Scientist: The target is an XRE family transcriptional regulator from Hymenobacter: MLTAPATPLPAYDQAQVDKRFLVELDRLLQAGAFTSYREWGLTLGVNPNYVAAIAAGRYHCNLKLLYDTVRHFPGCDFNYVVFGSAIYARPEPKEAPKRALGRRTKAPIST

The starting minibinder is: MDEEEELQKLIQMMLFLIELFKNNQDDNDDEELFEQVKFYIKRNLDKFFKKRKSKKWKKIRKIVFKKLFKKLKKYKKQ

Structure prediction before any mutation:
């Protein structure tokens, strides 16, 4: 439920949206919603190296990317990614998941 | 929290969502994305207004919907 909190919402923070998106993709990967970031990218019709690029700060999670992820992988929590802990009791991430940064992963490439 | 304050915070959340939509401008003319954002905004505003149907609240609802959807449409491309 999007009941507004009693305190003002934090200012728009794209870097936090990016981190929450990567946390959410990692959760979906670990839960088996998709088997790799390559599968995620092929499903959406996007370059799977967006994951590494977002983790590196070269690209941002825009609304189309988030919406398309939610549409194809309904377990993706749109409200968490957009609004964060202002609505949910999930901790705010301080860093991208290591898989998203990953030289260990087979799909994403950072430049 | 009083009703006007609750509405104001809801409007700010929807404006934040519209800002994210604005940042999508370089990607395309995604009609489905526009409709989904519109639906999301409508759904959340409707939840607020379903218990608030006085003449005053109906007028406020009309103004809020008009302002938010005008702003969203401003960022829709072709």
């Amino acid at each position: 439920m999007l009941t507004a909190p009693a305190t003002p919402l934090p200012a728009y923070d794209q870097a936090q949206v990016d981190k929450r998106f990567l946390v959410e993709l990692d959760r979906l990967l670990q839960a088996g919603a998709f088997t790799s970031y390559r599968e995620w990218g092929l499903t959406l019709g996007v370059n799977p190296n967006y994951v590494a690029a977002i983790a590196a700060g070269r690209y941002h999670c825009n609304l189309k990317l988030l919406y398309d992820t939610v549409r194809h992988f309904p377990g993706c929590d749109f409200n968490y990614v957009v609004f964060g802990s202002a609505i949910y009791a999930r901790p705010e991430p301080k860093e991208a998941p290591k898989r998203a940064l990953g030289r260990r992963t087979k799909a994403p490439i950072s430049t | 929290m009083d009703e006007e304050e609750e509405l104001q915070k809801l409007i700010q959340m929807m404006l934040f969502l519209i800002e994210l939509f604005k940042n999508n401008q370089d990607d395309n003319d995604d009609e489905e994305l526009f409709e989904q954002v519109k639906f999301y905004i409508k759904r959340n505003l409707d939840k607020f207004f379903k218990k608030r149907k006085s003449k005053k609240w109906k007028k406020i609802r009309k103004i809020v919907f008009k302002k938010l959807f005008k702003k969203l449409k401003k960022y829709k491309k072709q």

Colleague: Every structure and binding outcome here is a computer prediction, not a measurement.

Scientist: What does L17F do? The binder's Leu17, in helix 1, rests against the target's Leu63 and Phe78.

Colleague: Predicted affinity is lower, so the starting design remains the parent. The variant has no reliable pose, and so no contacts to read. A rigid ring may fit poorly where leucine sits.

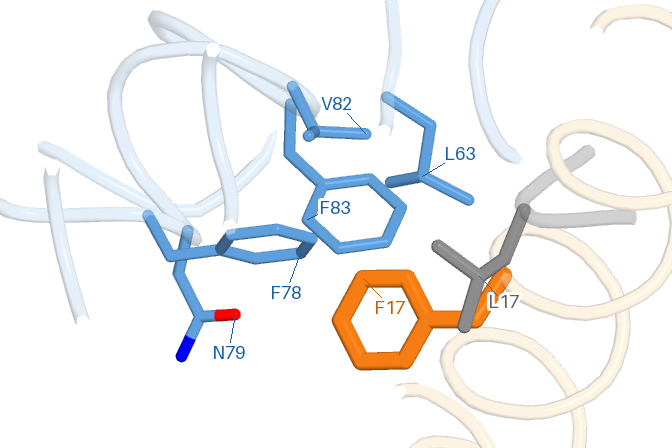
L17F near the target's Leu63 and Phe78, with the old side chain gray, the new one orange and target residues blue. In every panel, a dashed line is a polar contact in that particular model; the description keeps to bonds found in a majority of the models.

Scientist: And E19D? On the same helix, Glu19 lies against the target's Tyr12.

Colleague: The calculation disfavors it, and the placement is uncertain. Aspartate keeps the charge but is a carbon shorter, so it may reach the ring less well.

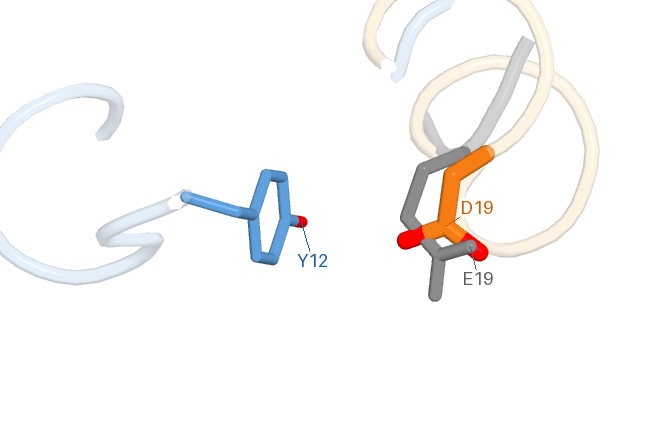
E19D, overlaid on the parent's pose, beside the target's Tyr12.

Scientist: Take F21I with E32D. Phe21 touches the target's Leu63, while Glu32, in helix 2, hydrogen-bonds to its Tyr67 and forms a salt bridge with its Arg71.

Colleague: The pair is disfavored, with no dependable pose. Both side chains shrink and might fall short of their partners, but their effects can't be separated.

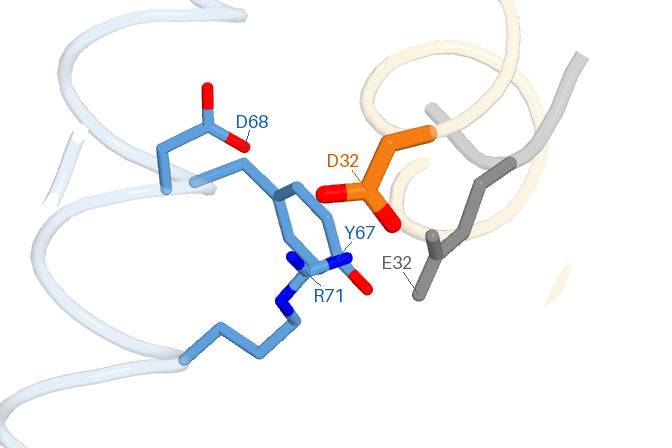
E32D, overlaid on the parent's pose, near the target's Tyr67 and Arg71.

Scientist: What about M13W with D27Y? Met13 sits against the target's Phe83 and Ile87, and Asp27, in a binder loop, grazes the target's Asn62 and Lys64.

Colleague: Predicted affinity falls, and the model can't place the binder with confidence. Tryptophan could be too bulky, or the lost negative charge could matter.

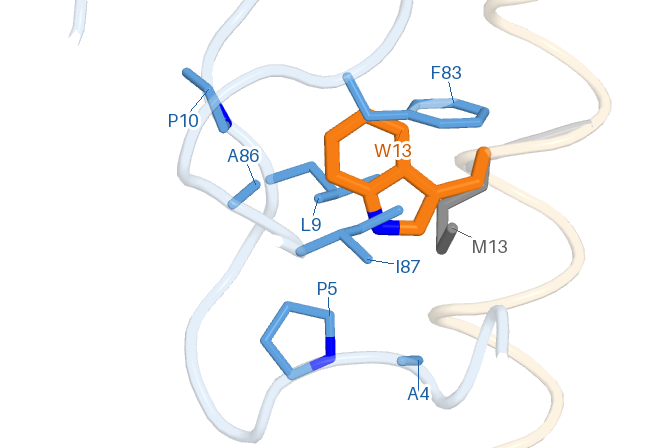
M13W, overlaid on the parent's pose, near the target's Phe83 and Ile87.

Scientist: How does L33N fare? Leu33, in helix 2, nestles among the target's Leu63, Lys64 and Tyr67.

Colleague: It is disfavored by the calculation. No trustworthy pose emerges, but a polar amide probably suits this largely nonpolar spot less than leucine does.

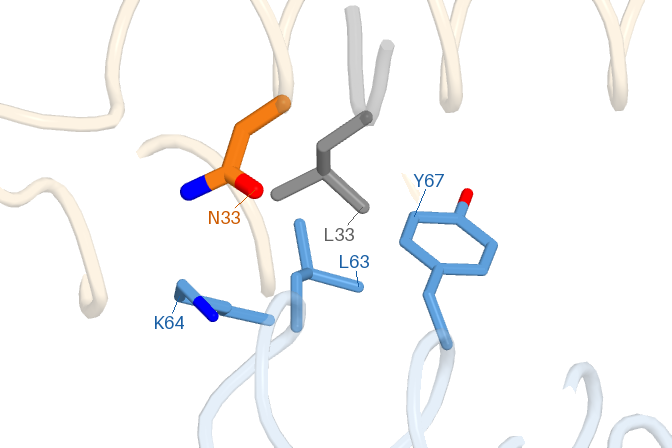
L33N among the target's Leu63, Lys64 and Tyr67.

Scientist: And D30E? The binder's Asp30, also in helix 2, forms a salt bridge with the target's Lys64.

Colleague: Predicted affinity is lower, and the pose is unresolved. The charge is unchanged, so perhaps the extra length spoils the pairing's geometry.

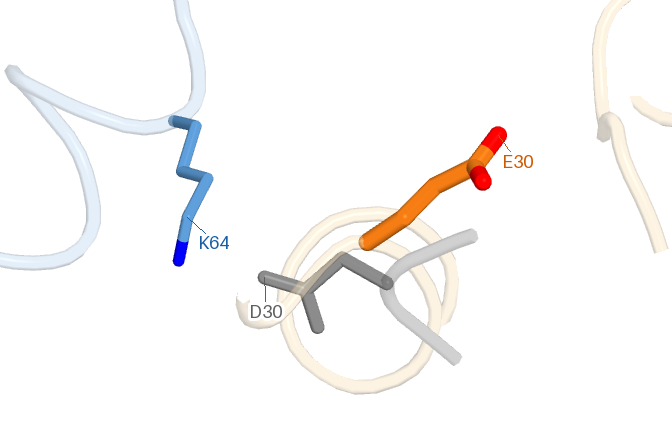
D30E, overlaid on the parent's pose, beside the target's Lys64.

Scientist: Consider K9L with E19F. Lys9 brushes the target's N-terminal stretch around Pro5 to Leu9, and Glu19 has its contact with the target's Tyr12.

Colleague: The calculation disfavors the combination. Both mutations trade charge for hydrophobic surface, but without a credible pose or separate tests, neither can be blamed.

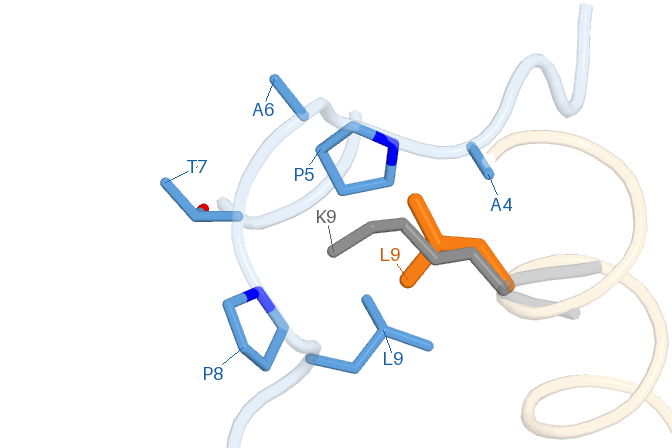
K9L, overlaid on the parent's pose, along the target's Ala4 to Leu9.

Scientist: What about M14S? Met14, in helix 1, only skims the target's Phe83.

Colleague: Predicted affinity drops, with no settled placement. So light a contact hardly explains that. Serine may weaken the binder's helix, which methionine supports well.

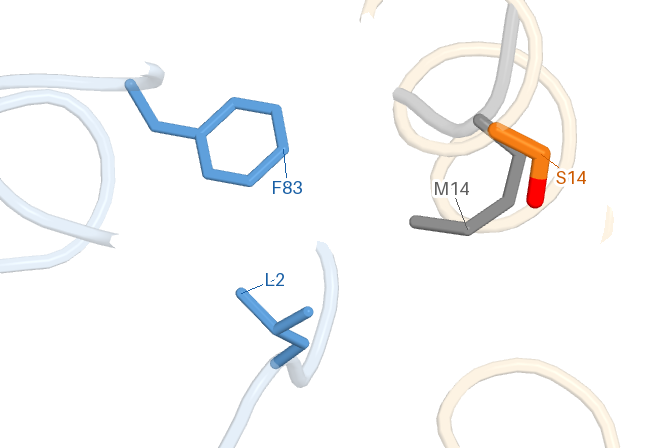
M14S, overlaid on the parent's pose, near the target's Leu2 and Phe83.

Scientist: How about Q36M? Gln36, in helix 2, leans on the target's Tyr67.

Colleague: It is strongly favored by the calculation and becomes the parent. Met36 keeps that contact and also reaches the target's Leu63 and Phe78. A flexible, nonpolar chain probably fills this hydrophobic patch better than an amide. The pose shifts, bringing the binder's Met13 onto the target's Tyr12, though the binder's Tyr40 loses its hydrogen bond to the target's Asn79.

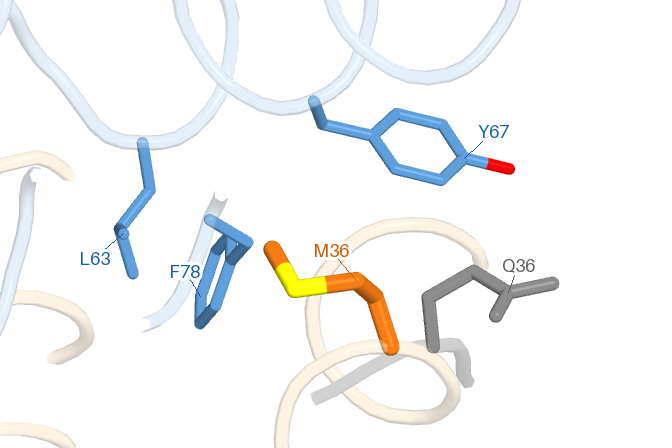
Q36M with the target's Leu63, Tyr67 and Phe78.

Scientist: What of F16I with N44K? In this parent, Phe16 of helix 1 contacts the target's Tyr12, Asp13, Val17 and Val82. Asn44 of helix 2 hydrogen-bonds to the target's Asn79.

Colleague: Predicted affinity is much higher, and both mutations carry forward. Ile16 lies against the target's Pro10, Ala11 and Tyr12, while Lys44 finds no lasting partner. The pose moves again: the binder's Lys9 and Gln12 hydrogen-bond to the target's backbone at Ala86 and Pro10 respectively, and Glu32 loses its salt bridge. The smaller isoleucine may let helix 1 settle along the target's N-terminal loop, but neither mutation is tested alone.

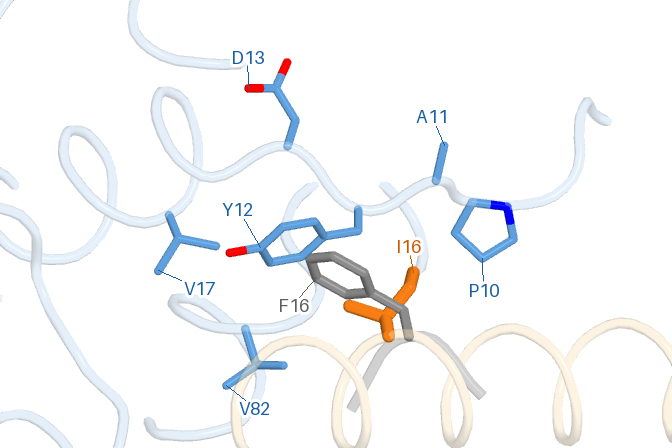
F16I near the target's Pro10, Ala11, Tyr12 and Val82.

Scientist: And N23Q with Y40H? Asn23, in helix 1, hydrogen-bonds to the target's Tyr12. Tyr40, in helix 2, rests on the target's Phe78 and Phe83 and again hydrogen-bonds to its Asn79.

Colleague: The calculation strongly disfavors this design. Gln23 touches Tyr12 without the hydrogen bond. His40 keeps Phe78 and bonds to the target's Tyr67, but gives up Asn79 and Phe83. The binder shifts, losing the backbone bonds from its Lys9 and Gln12. Either mutation could be responsible.

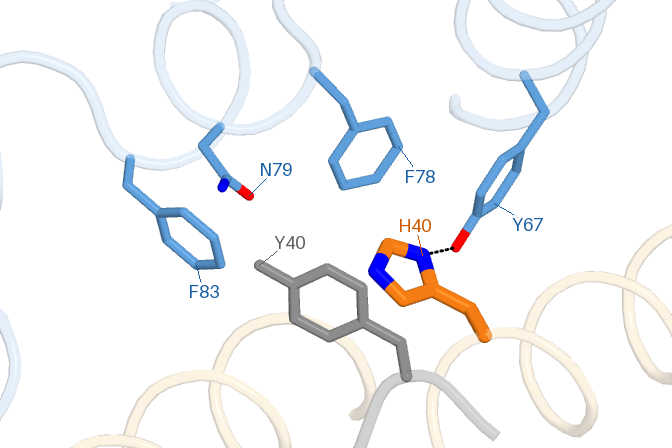
Y40H with the target's Tyr67, Phe78, Asn79 and Phe83.

Scientist: What does L20Y do? Leu20, in helix 1, sits among the target's Tyr12, Leu63 and Val82.

Colleague: Predicted affinity is lower. Tyr20 keeps those neighbors and adds hydrogen bonds to the target's backbone at Cys61, Asn62 and Leu63. However, the binder's Lys9, Asn23 and Asn24 lose their bonds to the target's Ala86, Tyr12 and Asn62 respectively. The larger ring seems to gain its contacts at the expense of others.

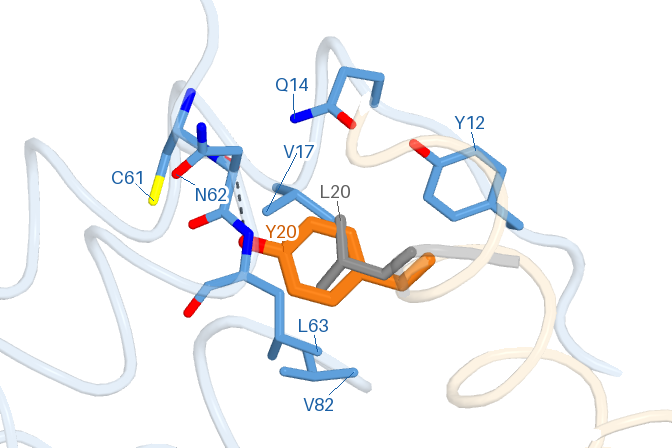
L20Y with the target's Tyr12, Cys61, Asn62, Leu63 and Val82.

Scientist: What about Y40H alone, changing the tyrosine that meets the target's Phe78, Asn79 and Phe83?

Colleague: Predicted affinity is far lower, so this mutation is enough for a large loss without N23Q. His40 again bonds to the target's Tyr67 and leaves Asn79 and Phe83. The pose shifts, and the binder's Gln12 parts from the target's Pro10. Histidine is probably too short and polar to span this aromatic patch.

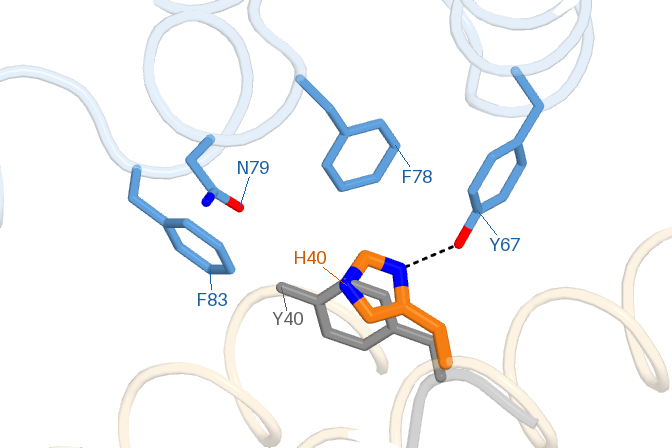
Y40H near the target's Tyr67, Phe78, Asn79 and Phe83.

Scientist: And M13N with L20Y? Met13 touches the target's Phe83 and Ile87, and Leu20 its Tyr12, Leu63 and Val82.

Colleague: The design is disfavored, as L20Y is alone. Asn13 holds Phe83 but misses Ile87, while Tyr20 makes the same trade of hydrogen bonds. The tyrosine could account for the drop, leaving the effect of M13N unclear.

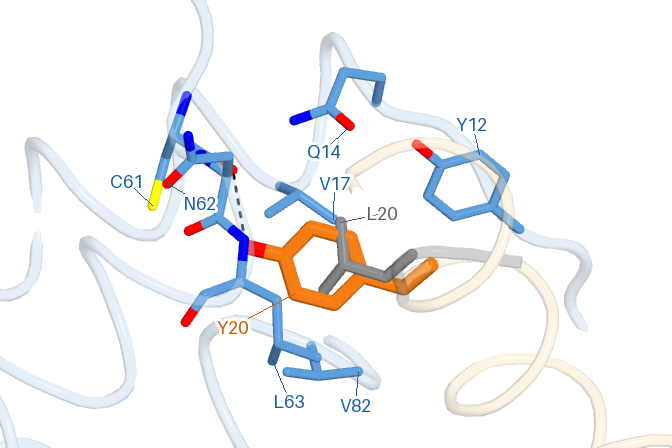
L20Y near the target's Tyr12, Cys61, Asn62 and Leu63.

Scientist: How does N24L fare? Asn24, in the loop after helix 1, hydrogen-bonds to the target's Asn62 and to its backbone at Leu63 and Lys64.

Colleague: It is heavily disfavored by the calculation. Leu24 merely touches Leu63. Its side chain cannot hydrogen-bond, which probably leaves the target's backbone groups there without a partner.

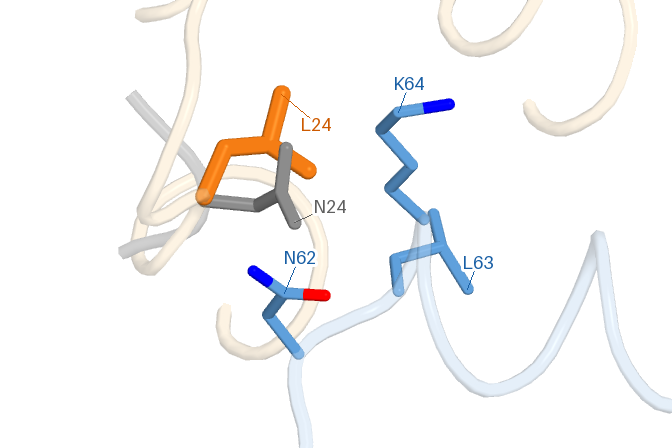
N24L beside the target's Asn62, Leu63 and Lys64.

Scientist: And N24S, replacing that same hydrogen-bonding asparagine?

Colleague: Predicted affinity is essentially unchanged, and the parent stays. Ser24 touches the target's Asn62 and keeps the backbone bond to Leu63, while the binder's Asp30 gains a salt bridge with the target's Lys64. A small polar side chain that can bond to this backbone seems to suffice.

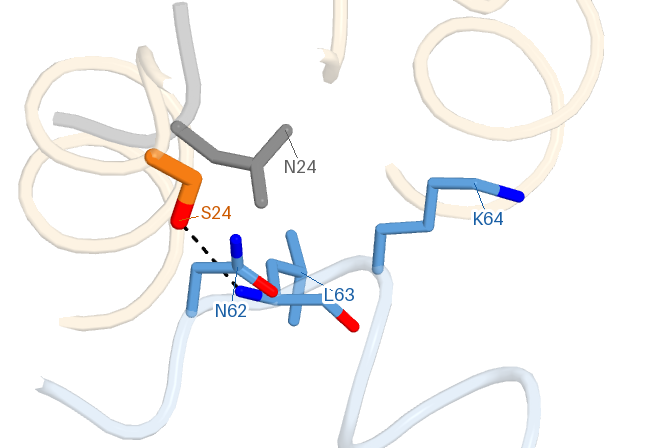
N24S beside the target's Asn62, Leu63 and Lys64.

Scientist: Which design is best overall?

Colleague: The one carrying F16I, Q36M and N44K, with a confidently modelled interface and much higher predicted affinity than the start: MDEEEELQKLIQMMLILIELFKNNQDDNDDEELFEMVKFYIKRKLDKFFKKRKSKKWKKIRKIVFKKLFKKLKKYKKQ

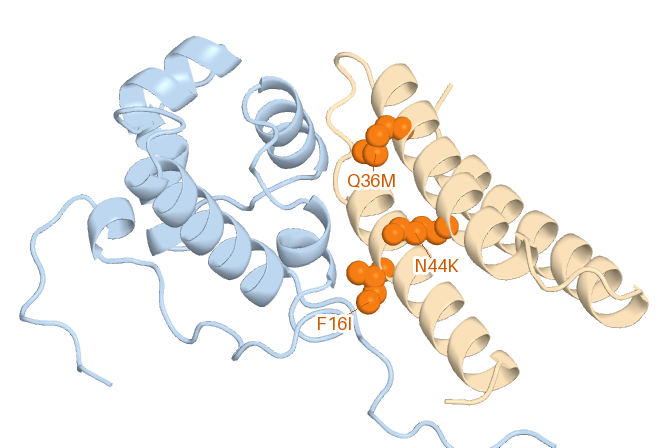
The final complex, with the target pale blue, the binder pale orange and side chains that differ from the start as orange spheres.

Scientist: So what does this target want from a binder?

Colleague: The predictions favor nonpolar side chains over the target's Leu63, Tyr67, Phe78 and Val82: leucines at binder positions 17, 20 and 33, and methionine at 36. They favor tyrosine at 40, reaching the target's Phe78, Asn79 and Phe83, and a small hydrogen-bonding residue at 24, asparagine or serine, facing the target's backbone at Leu63. Ile16, along the target's Pro10 to Tyr12, is favored together with Lys44, though their shares are unknown.

The calculation argues against larger rings at 17 and 20, asparagine at 33, histidine at 40 and leucine at 24. With no reliable poses to explain why, it also disfavors serine at 14 and changing the length of Glu19 or Asp30. Extra hydrogen bonds are no guarantee of higher predicted affinity when others are lost in exchange.